Engineer: An aspartate on a helix, right beside an asparagine, marks this site on the target, a DUF86 domain-containing protein. The binder is a nanobody, and numbering runs sequentially along each chain.

The target sequence is MKKDDTVYLRHILDAIAQIELYLQGVSREHFLRTKLLQDGVVRQLEIIGEASRNLSDELRQRHPEVPWSQIISLRNRVIHAYFNVSVEIVWEIAQNDLPVLRSQIKSILTELAGS

The nanobody starts as QVQLQESGGGLVQAGGSLRLSCAKSGRTSTIQIMGWFRQAPGKEREFVAAIYSRFGITNYADSVKGRFTILRDKGMNTAYLQMNSLEPEDTAVYYCAANLYIIGGLEEPQFWGQGTQVTVSS

Co-folded model of the target and the binder:
């Protein structure tokens, strides 16, 4: 259980890193007009949701600072229809949410290693 | 923690207007989304409007489109709800809500205000 959680936490970090690579040197205007970048980032967000769903209930309950249910929901839904997510919102998630999430996931991994 | 304080509620005649305010206090964390919900007696709390920290992105419930306008200050320390053409059916307790994350919008708000009563008389 705890070792499985570590694998999925690293999957989340890998997906965040992939998004950062896709968007290196990319302006907001460029992202908004480039379907391939949009689809690539959305795909990585779905991977983050899938990895988050695979985390143990115990781990998610211990870390309520992370919006797990909202993250997991990206995996299960067409983003535009249910969360009212547009490509503008996808850009904002990548720029504002993912750095915070990365820090939180790294903190969780440090906690697990110290136990 | 982030604390939200509503103000501006009260009694107004049908057809009138009110402006609600929601002020953030407490921690200095940047709020990414603020918005409003309302709960009429005997009904479930329902979404009214949301505003995002960047680019003026807003969402409205169909029941208030064209009548209500959500606004914010530059730093997302205060959100406003301008309510025009008020109807008796708008009578409710209005709650401010906020999230530090953009993901998921306001489906599960992290922070709630205490509510302010709006009463629209016929």
């Amino acid at each position: 259980m705890k070792k499985d959680d570590t694998v999925y936490l690293r999957h989340i970090l890998d997906a965040i890193a992939q998004i950062e690579l896709y968007l290196q040197g990319v302006s907001r205007e460029h992202f908004l007009r480039t379907k391939l970048l949009q689809d690539g980032v959305v795909r990585q967000l779905e991977i983050i949701g899938e990895a988050s769903r695979n985390l143990s209930d115990e781990l998610r309950q211990r870390h309520p600072e992370v919006p797990w249910s909202q993250i997991i929901s990206l995996r299960n839904r067409v983003i535009h229809a249910y969360f009212n997510v547009s490509v503008e919102i996808v850009w904002e998630i990548a720029q504002n949410d993912l750095p915070v999430l990365r820090s939180q996931i790294k903190s969780i991994l440090t906690e697990l290693a110290g136990s | 923690q982030v604390q939200l304080q509503e103000s501006g509620g009260g009694l107004v005649q049908a057809g009138g207007s009110l402006r609600l305010s929601c002020a953030k206090s407490g921690r200095t964390s940047t709020i990414q989304i603020m918005g409003w919900f309302r709960q009429a007696p005997g009904k479930e709390r329902e979404f009214v409007a949301a505003i995002y920290s960047r680019f003026g992105i807003t969402n409205y419930a169909d029941s208030v489109k064209g009548r209500f306008t959500i606004l914010r200050d530059k730093g997302m320390n205060t959100a406003y709800l301008q309510m025009n053409s008020l109807e008796p059916e708008d009578t409710a307790v209005y709650y401010c809500a906020a999230n530090l994350y953009i993901i998921g919008g306001l489906e599960e708000p992290q922070f709630w205000g205490q509510g302010t009563q709006v009463t629209v008389s016929s």

How should I read what follows?

Analyst: Every structure and outcome comes from computer prediction, and none from an assay. Each mutant is compared with the parent sequence, meaning the best nanobody so far. The starting one has no reliably modelled position on the target.

Engineer: What does Arg54Tyr do in CDR2?

Analyst: Predicted affinity stays about the same, so Arg54 remains. Trading a positive charge for an aromatic ring leaves the placement uncertain, and there are no dependable contacts to compare.

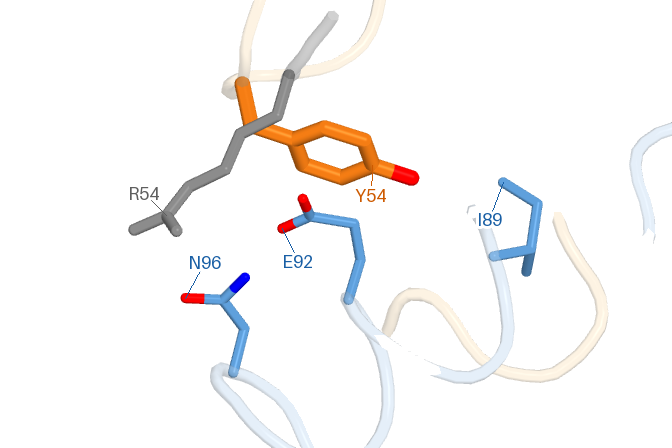
Arg54Tyr near target Ile89, Glu92 and Asn96, with the old side chain gray, the new one orange and target residues blue. Only one of the repeated predictions is pictured each time, with dashes for its possible hydrogen bonds; the text follows the consensus of the predictions, so the two can differ.

Engineer: And Ile103Thr, in CDR3?

Analyst: That decreases predicted affinity, and Ile103 stays. Threonine is smaller and more polar, so hydrophobic surface may matter here, but neither version docks convincingly enough to show it.

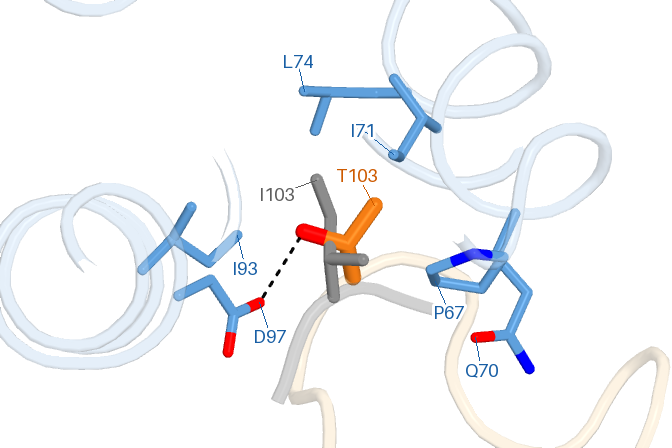
Ile103Thr with target Pro67, Gln70, Ile71, Leu74, Ile93 and Asp97.

Engineer: What about Tyr101Asp in the same loop?

Analyst: Predicted affinity decreases, so the parent sequence is unchanged. A large ring gives way to a short acid, but with both placements uncertain, no particular contact explains the loss.

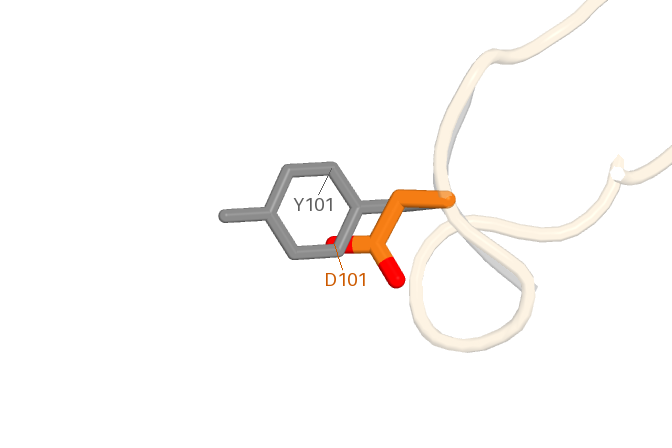
Tyr101Asp, with the old binder laid onto the new pose and no target residue close enough to draw.

Engineer: Suppose it is Tyr101Phe instead.

Analyst: Predicted affinity increases, and this mutant becomes the parent sequence. The nanobody now has a well-defined position, with Phe101 resting against target Pro67, Asp97 and Val100. Only a hydroxyl has gone. Proline and valine offer nonpolar surfaces, so I infer that a plain ring suits this spot better than either tyrosine or aspartate.

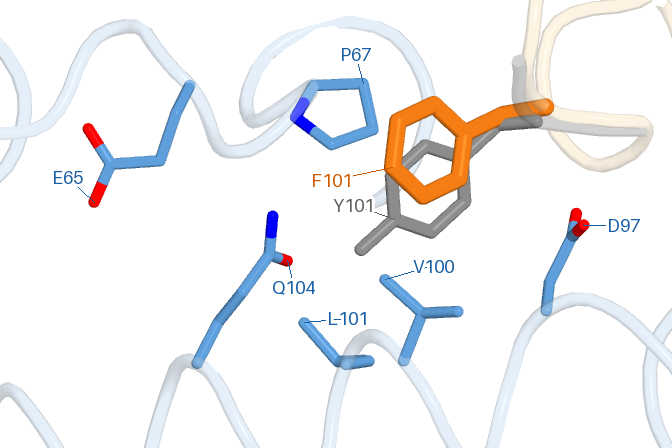
Tyr101Phe with target Glu65, Pro67, Asp97, Val100, Leu101 and Gln104.

Engineer: How do Phe101Ile and Gly104Trp fare together in CDR3?

Analyst: They cause a large decrease in predicted affinity, and neither is kept. In the parent sequence, Phe101 lies on its patch while Gly104 just grazes target Gln70 and Arg77. The mutant no longer docks reliably. Isoleucine may be a poor stand-in for the ring, or tryptophan may crowd a place where glycine fits, but the two effects cannot be separated.

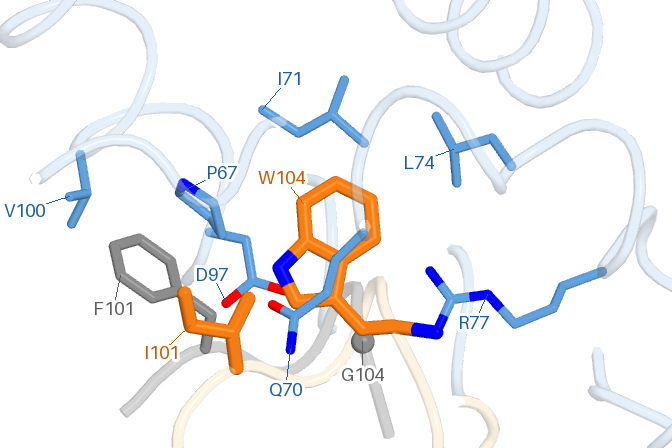
Phe101Ile and Gly104Trp with target Pro67, Gln70, Ile71, Leu74, Arg77, Asp97 and Val100.

Engineer: What happens with Ile102Asp, between those positions?

Analyst: Predicted affinity decreases sharply, so Ile102 stays. It lies against target Glu92, Ile93, Asn96 and Asp97, with a backbone hydrogen bond to Asp97. With aspartate, the placement becomes uncertain. The likely trouble is that a nonpolar contact is exchanged for a negative charge near two target acids.

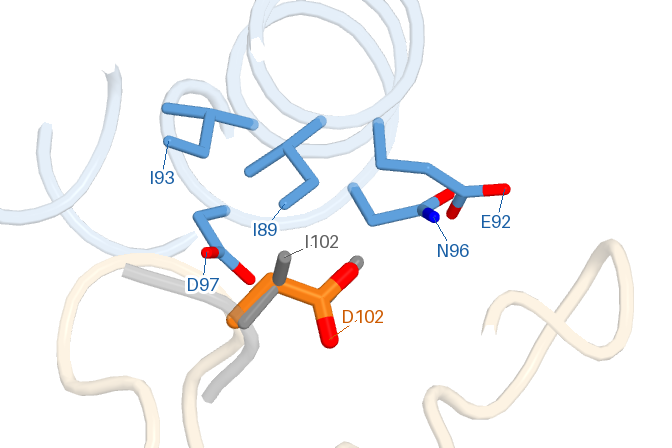
Ile102Asp with target Ile89, Glu92, Ile93, Asn96 and Asp97.

Engineer: Back in CDR2, what does Ser53Gly give?

Analyst: An increase in predicted affinity, and Gly53 joins the parent sequence. Ser53 has no consistent contact with the target, whereas glycine brushes target Glu92 and Asn96. Meanwhile, the nanobody's Arg54 stops packing against Glu92. Such light contacts hardly explain the gain, though glycine's flexibility may let the loop settle more comfortably.

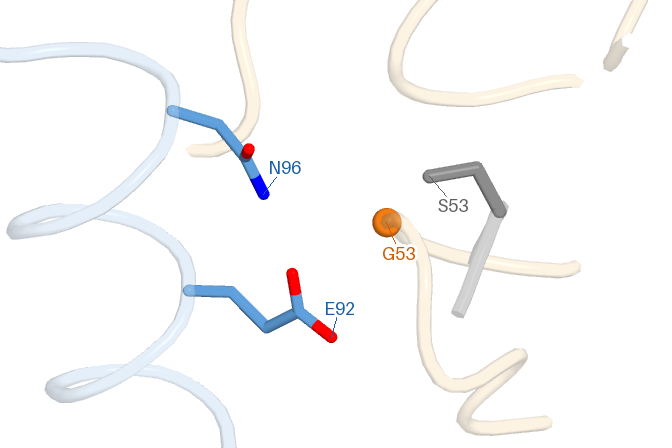
Ser53Gly with target Glu92 and Asn96.

Engineer: Does Gln32Leu in CDR1 make a difference?

Analyst: Predicted affinity is essentially unchanged, and Gln32 is retained. Both side chains lean on target Asn96, and in the mutant the nanobody's Ile102 gains a contact with it too. This position seems to accept polar and nonpolar side chains of similar size.

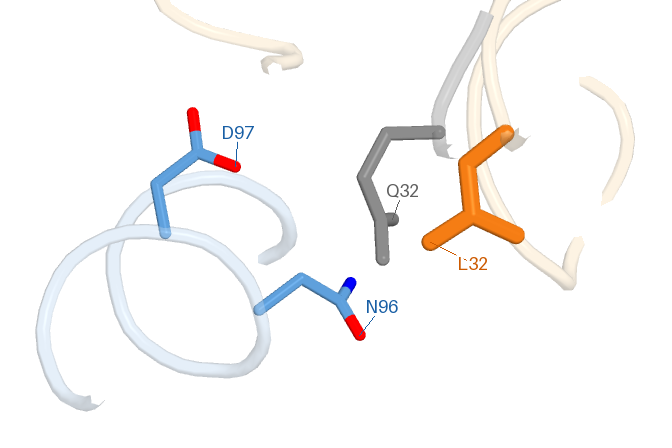
Gln32Leu with target Asn96 and Asp97.

Engineer: What about Arg54Thr?

Analyst: Here predicted affinity increases, so Thr54 is carried forward. Arg54 only skims target Glu92 and Asn96. Thr54 makes a backbone hydrogen bond with Glu92 and also hydrogen bonds to Asn96. A short polar side chain apparently fits close to this helix, offering something that the bulkier arginine and tyrosine may not.

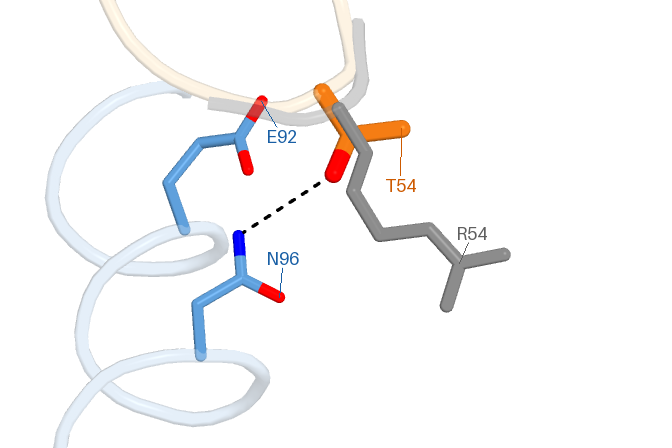
Arg54Thr with target Glu92 and Asn96.

Engineer: And Phe55Asp next door?

Analyst: Predicted affinity decreases, leaving Phe55 in place. The ring lies against target Arg28, and the residue has a backbone hydrogen bond to target Glu92. Aspartate forms a salt bridge with Arg28, but loses that hydrogen bond and presses its charge close to the like-charged Glu92. The repulsion and the lost ring probably outweigh the new ion pair.

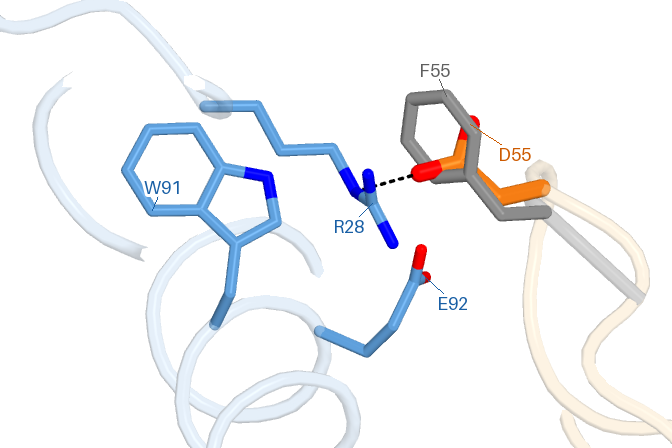
Phe55Asp with target Arg28, Trp91 and Glu92.

Engineer: Take Ile33Val in CDR1, Ile57Val in CDR2, and Ile102Val and Ile103Leu in CDR3, all at once.

Analyst: Together they increase predicted affinity, and all four enter the parent sequence. Position 33 has no lasting target contact either way, and Val57 keeps the contacts with target Glu88 and Ile89. Val102 still meets target Glu92 and Ile93, and now rests against Asp97 as well as bonding to it through the backbone.

Leu103 retains target Gln70, Ile71, Ile93 and Asp97, including the backbone hydrogen bond to Asp97. It loses Leu74 in this model but adds a backbone hydrogen bond to Arg77. The nanobody's Phe55 also gains packing against Glu92. These may be small refinements of fit, and no single substitution can take the credit.

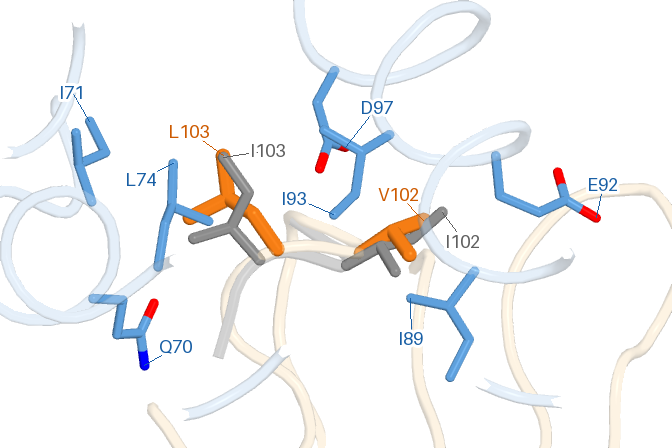
Ile103Leu and Ile102Val with target Gln70, Ile71, Leu74, Ile89, Glu92, Ile93 and Asp97.

Engineer: What does Val57Ser do?

Analyst: It decreases predicted affinity, so Val57 stays. Valine sits snugly against target Glu88 and Ile89, while serine makes only glancing contact with those two, Arg28 and Glu92. Elsewhere, the nanobody's Phe55 reaches target Gln95 and its Gly56 gains a backbone hydrogen bond to Glu92, but its Glu108 loses one to target Gln70. Position 57 seems to need the branched nonpolar surface that valine and isoleucine both supply.

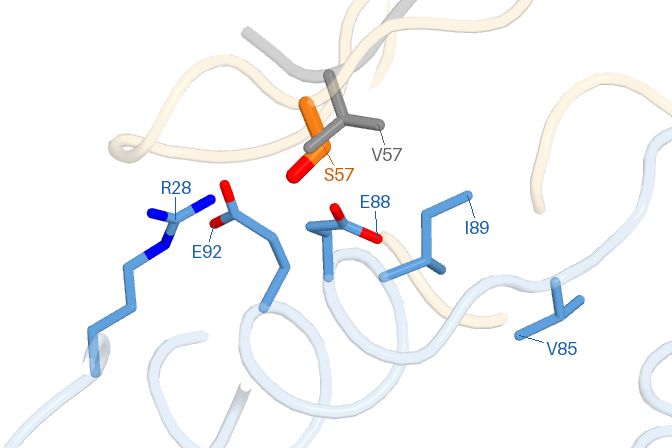
Val57Ser with target Arg28, Val85, Glu88, Ile89 and Glu92.

Engineer: How about Phe55Tyr?

Analyst: There is little change in predicted affinity, and the parent sequence keeps Phe55. Either ring lies against target Arg28 and Glu92, with the backbone hydrogen bond to Glu92 intact. Unlike aspartate, tyrosine preserves the aromatic surface, and its hydroxyl adds no evident contact here.

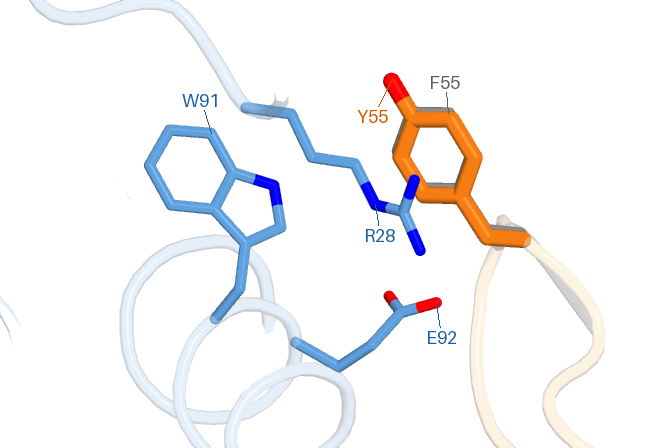
Phe55Tyr with target Arg28, Trp91 and Glu92.

Engineer: And Glu107Asp in CDR3?

Analyst: Predicted affinity holds roughly level, so Glu107 remains. Glutamate lies alongside target Arg77, whereas the shorter aspartate forms a salt bridge with it. Both put a negative charge near the arginine, which may be why the change in contact matters little.

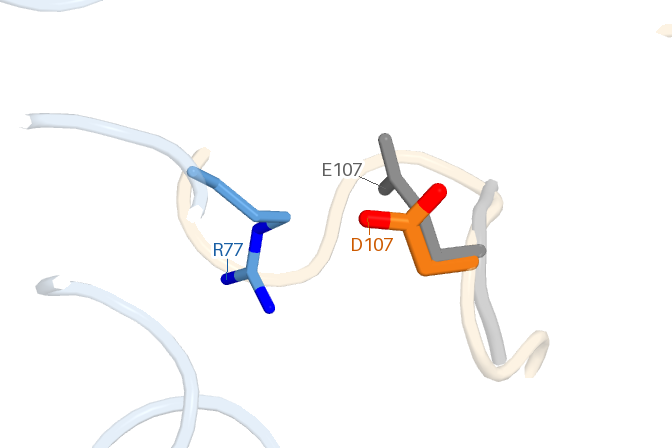
Glu107Asp with target Arg77.

Engineer: What comes of Tyr52Arg in CDR2?

Analyst: A decrease in predicted affinity, and Tyr52 is kept. Both residues touch target Ile89, and in the mutant the nanobody's Val102 does too. However, its Val57 loses target Glu88, and its Glu108 loses the backbone hydrogen bond to target Gln70. A flexible, charged side chain is plausibly a poorer partner for isoleucine than a ring, and it may unsettle the wider fit.

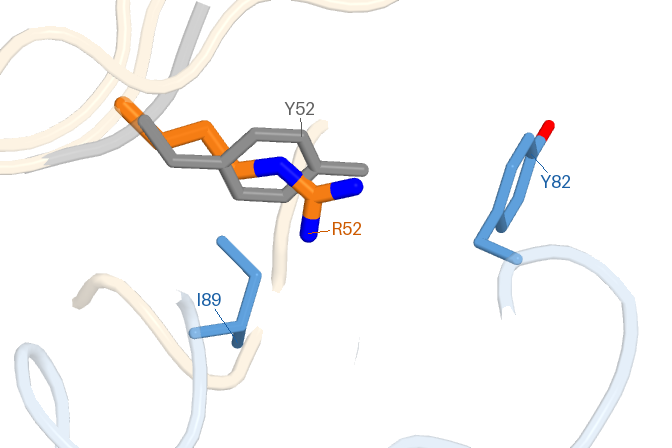
Tyr52Arg with target Tyr82 and Ile89.

Engineer: What if Ile31Leu in CDR1 accompanies Phe55Tyr?

Analyst: With that pair, predicted affinity increases, and both pass into the parent sequence. Tyr55 now hydrogen bonds to target Arg28 while still lying against it. It keeps the backbone hydrogen bond to target Glu92, though not the packing there. Neither residue at 31 contacts the target consistently. Since Phe55Tyr alone makes little difference, the gain appears to need Leu31, by itself or in combination. The contacts do not reveal how it helps.

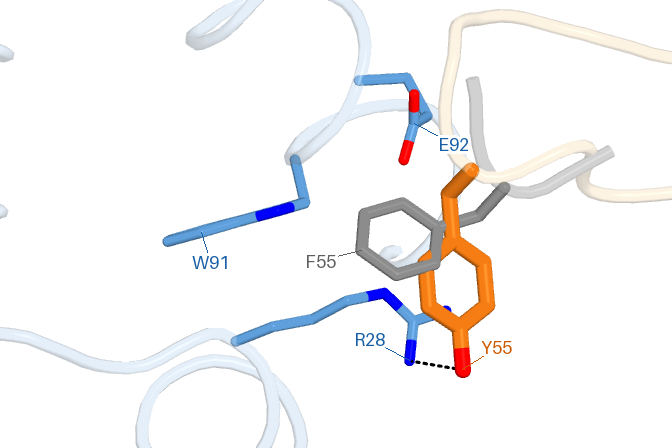
Phe55Tyr with target Arg28, Trp91 and Glu92.

Engineer: Consider Tyr55Phe and Asn59Ser in CDR2, with Leu103Tyr and Glu107Asp in CDR3.

Analyst: Predicted affinity decreases, and none is adopted. Phe55 gives up the hydrogen bond to target Arg28 while gaining contact with Trp91 and Glu92. Position 59 has no regular target partner in either form. In this parent sequence, Leu103 also reaches target Pro67 and Leu74. Tyr103 keeps Leu74 and adds Leu98, but loses Pro67 and the backbone hydrogen bond to Arg77. Asp107 retains the salt bridge that Glu107 now makes with Arg77, but no longer lies against that arginine or target Phe83.

Tyrosine may be too bulky at 103, particularly as the exchanges at 55 and 107 are each neutral in an earlier parent sequence. Still, this mutant does not isolate it.

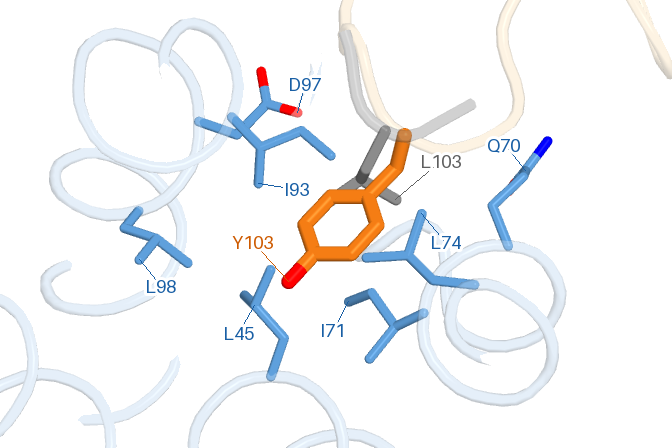
Leu103Tyr with target Leu45, Gln70, Ile71, Leu74, Ile93, Asp97 and Leu98.

Engineer: Which design is best overall?

Analyst: It carries Ile31Leu, Ile33Val, Ser53Gly, Arg54Thr, Phe55Tyr, Ile57Val, Tyr101Phe, Ile102Val and Ile103Leu. Its predicted affinity is far higher than the starting nanobody's, and its interface is modelled with confidence.

Its sequence is QVQLQESGGGLVQAGGSLRLSCAKSGRTSTLQVMGWFRQAPGKEREFVAAIYGTYGVTNYADSVKGRFTILRDKGMNTAYLQMNSLEPEDTAVYYCAANLFVLGGLEEPQFWGQGTQVTVSS

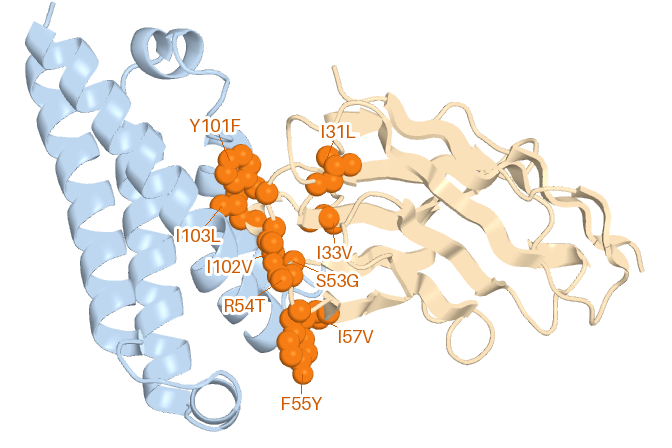
The whole final complex, with the target pale blue, the binder pale orange and side chains that differ from the start as orange spheres.

Engineer: So what does this target want from a binder?

Analyst: The predictions favor a nonpolar stretch of CDR3 whose backbone hydrogen bonds to target Asp97 and Arg77. That means phenylalanine at 101 against target Pro67 and Val100, a branched aliphatic residue at 102 against Ile93, and leucine or isoleucine at 103 among Ile71, Leu74 and Ile93. Either acid at 107 suits target Arg77, and the nanobody's Glu108 adds a backbone hydrogen bond to target Gln70.

In CDR2, they favor tyrosine at 52 and valine or isoleucine at 57 against target Ile89, glycine at 53, threonine at 54 for hydrogen bonds to Glu92 and Asn96, and an aromatic ring at 55 against Arg28. CDR1 meets target Asn96 through position 32, where glutamine and leucine both serve.

They disfavor aspartate at 55, 101 and 102, all near target acids, as well as arginine at 52 and small polar residues at 57 and 103. Extra bulk at 103 or 104 is suspect, though it appears only alongside other substitutions. Despite the site's many charges, the predictions favor close nonpolar packing and backbone hydrogen bonds over added salt bridges.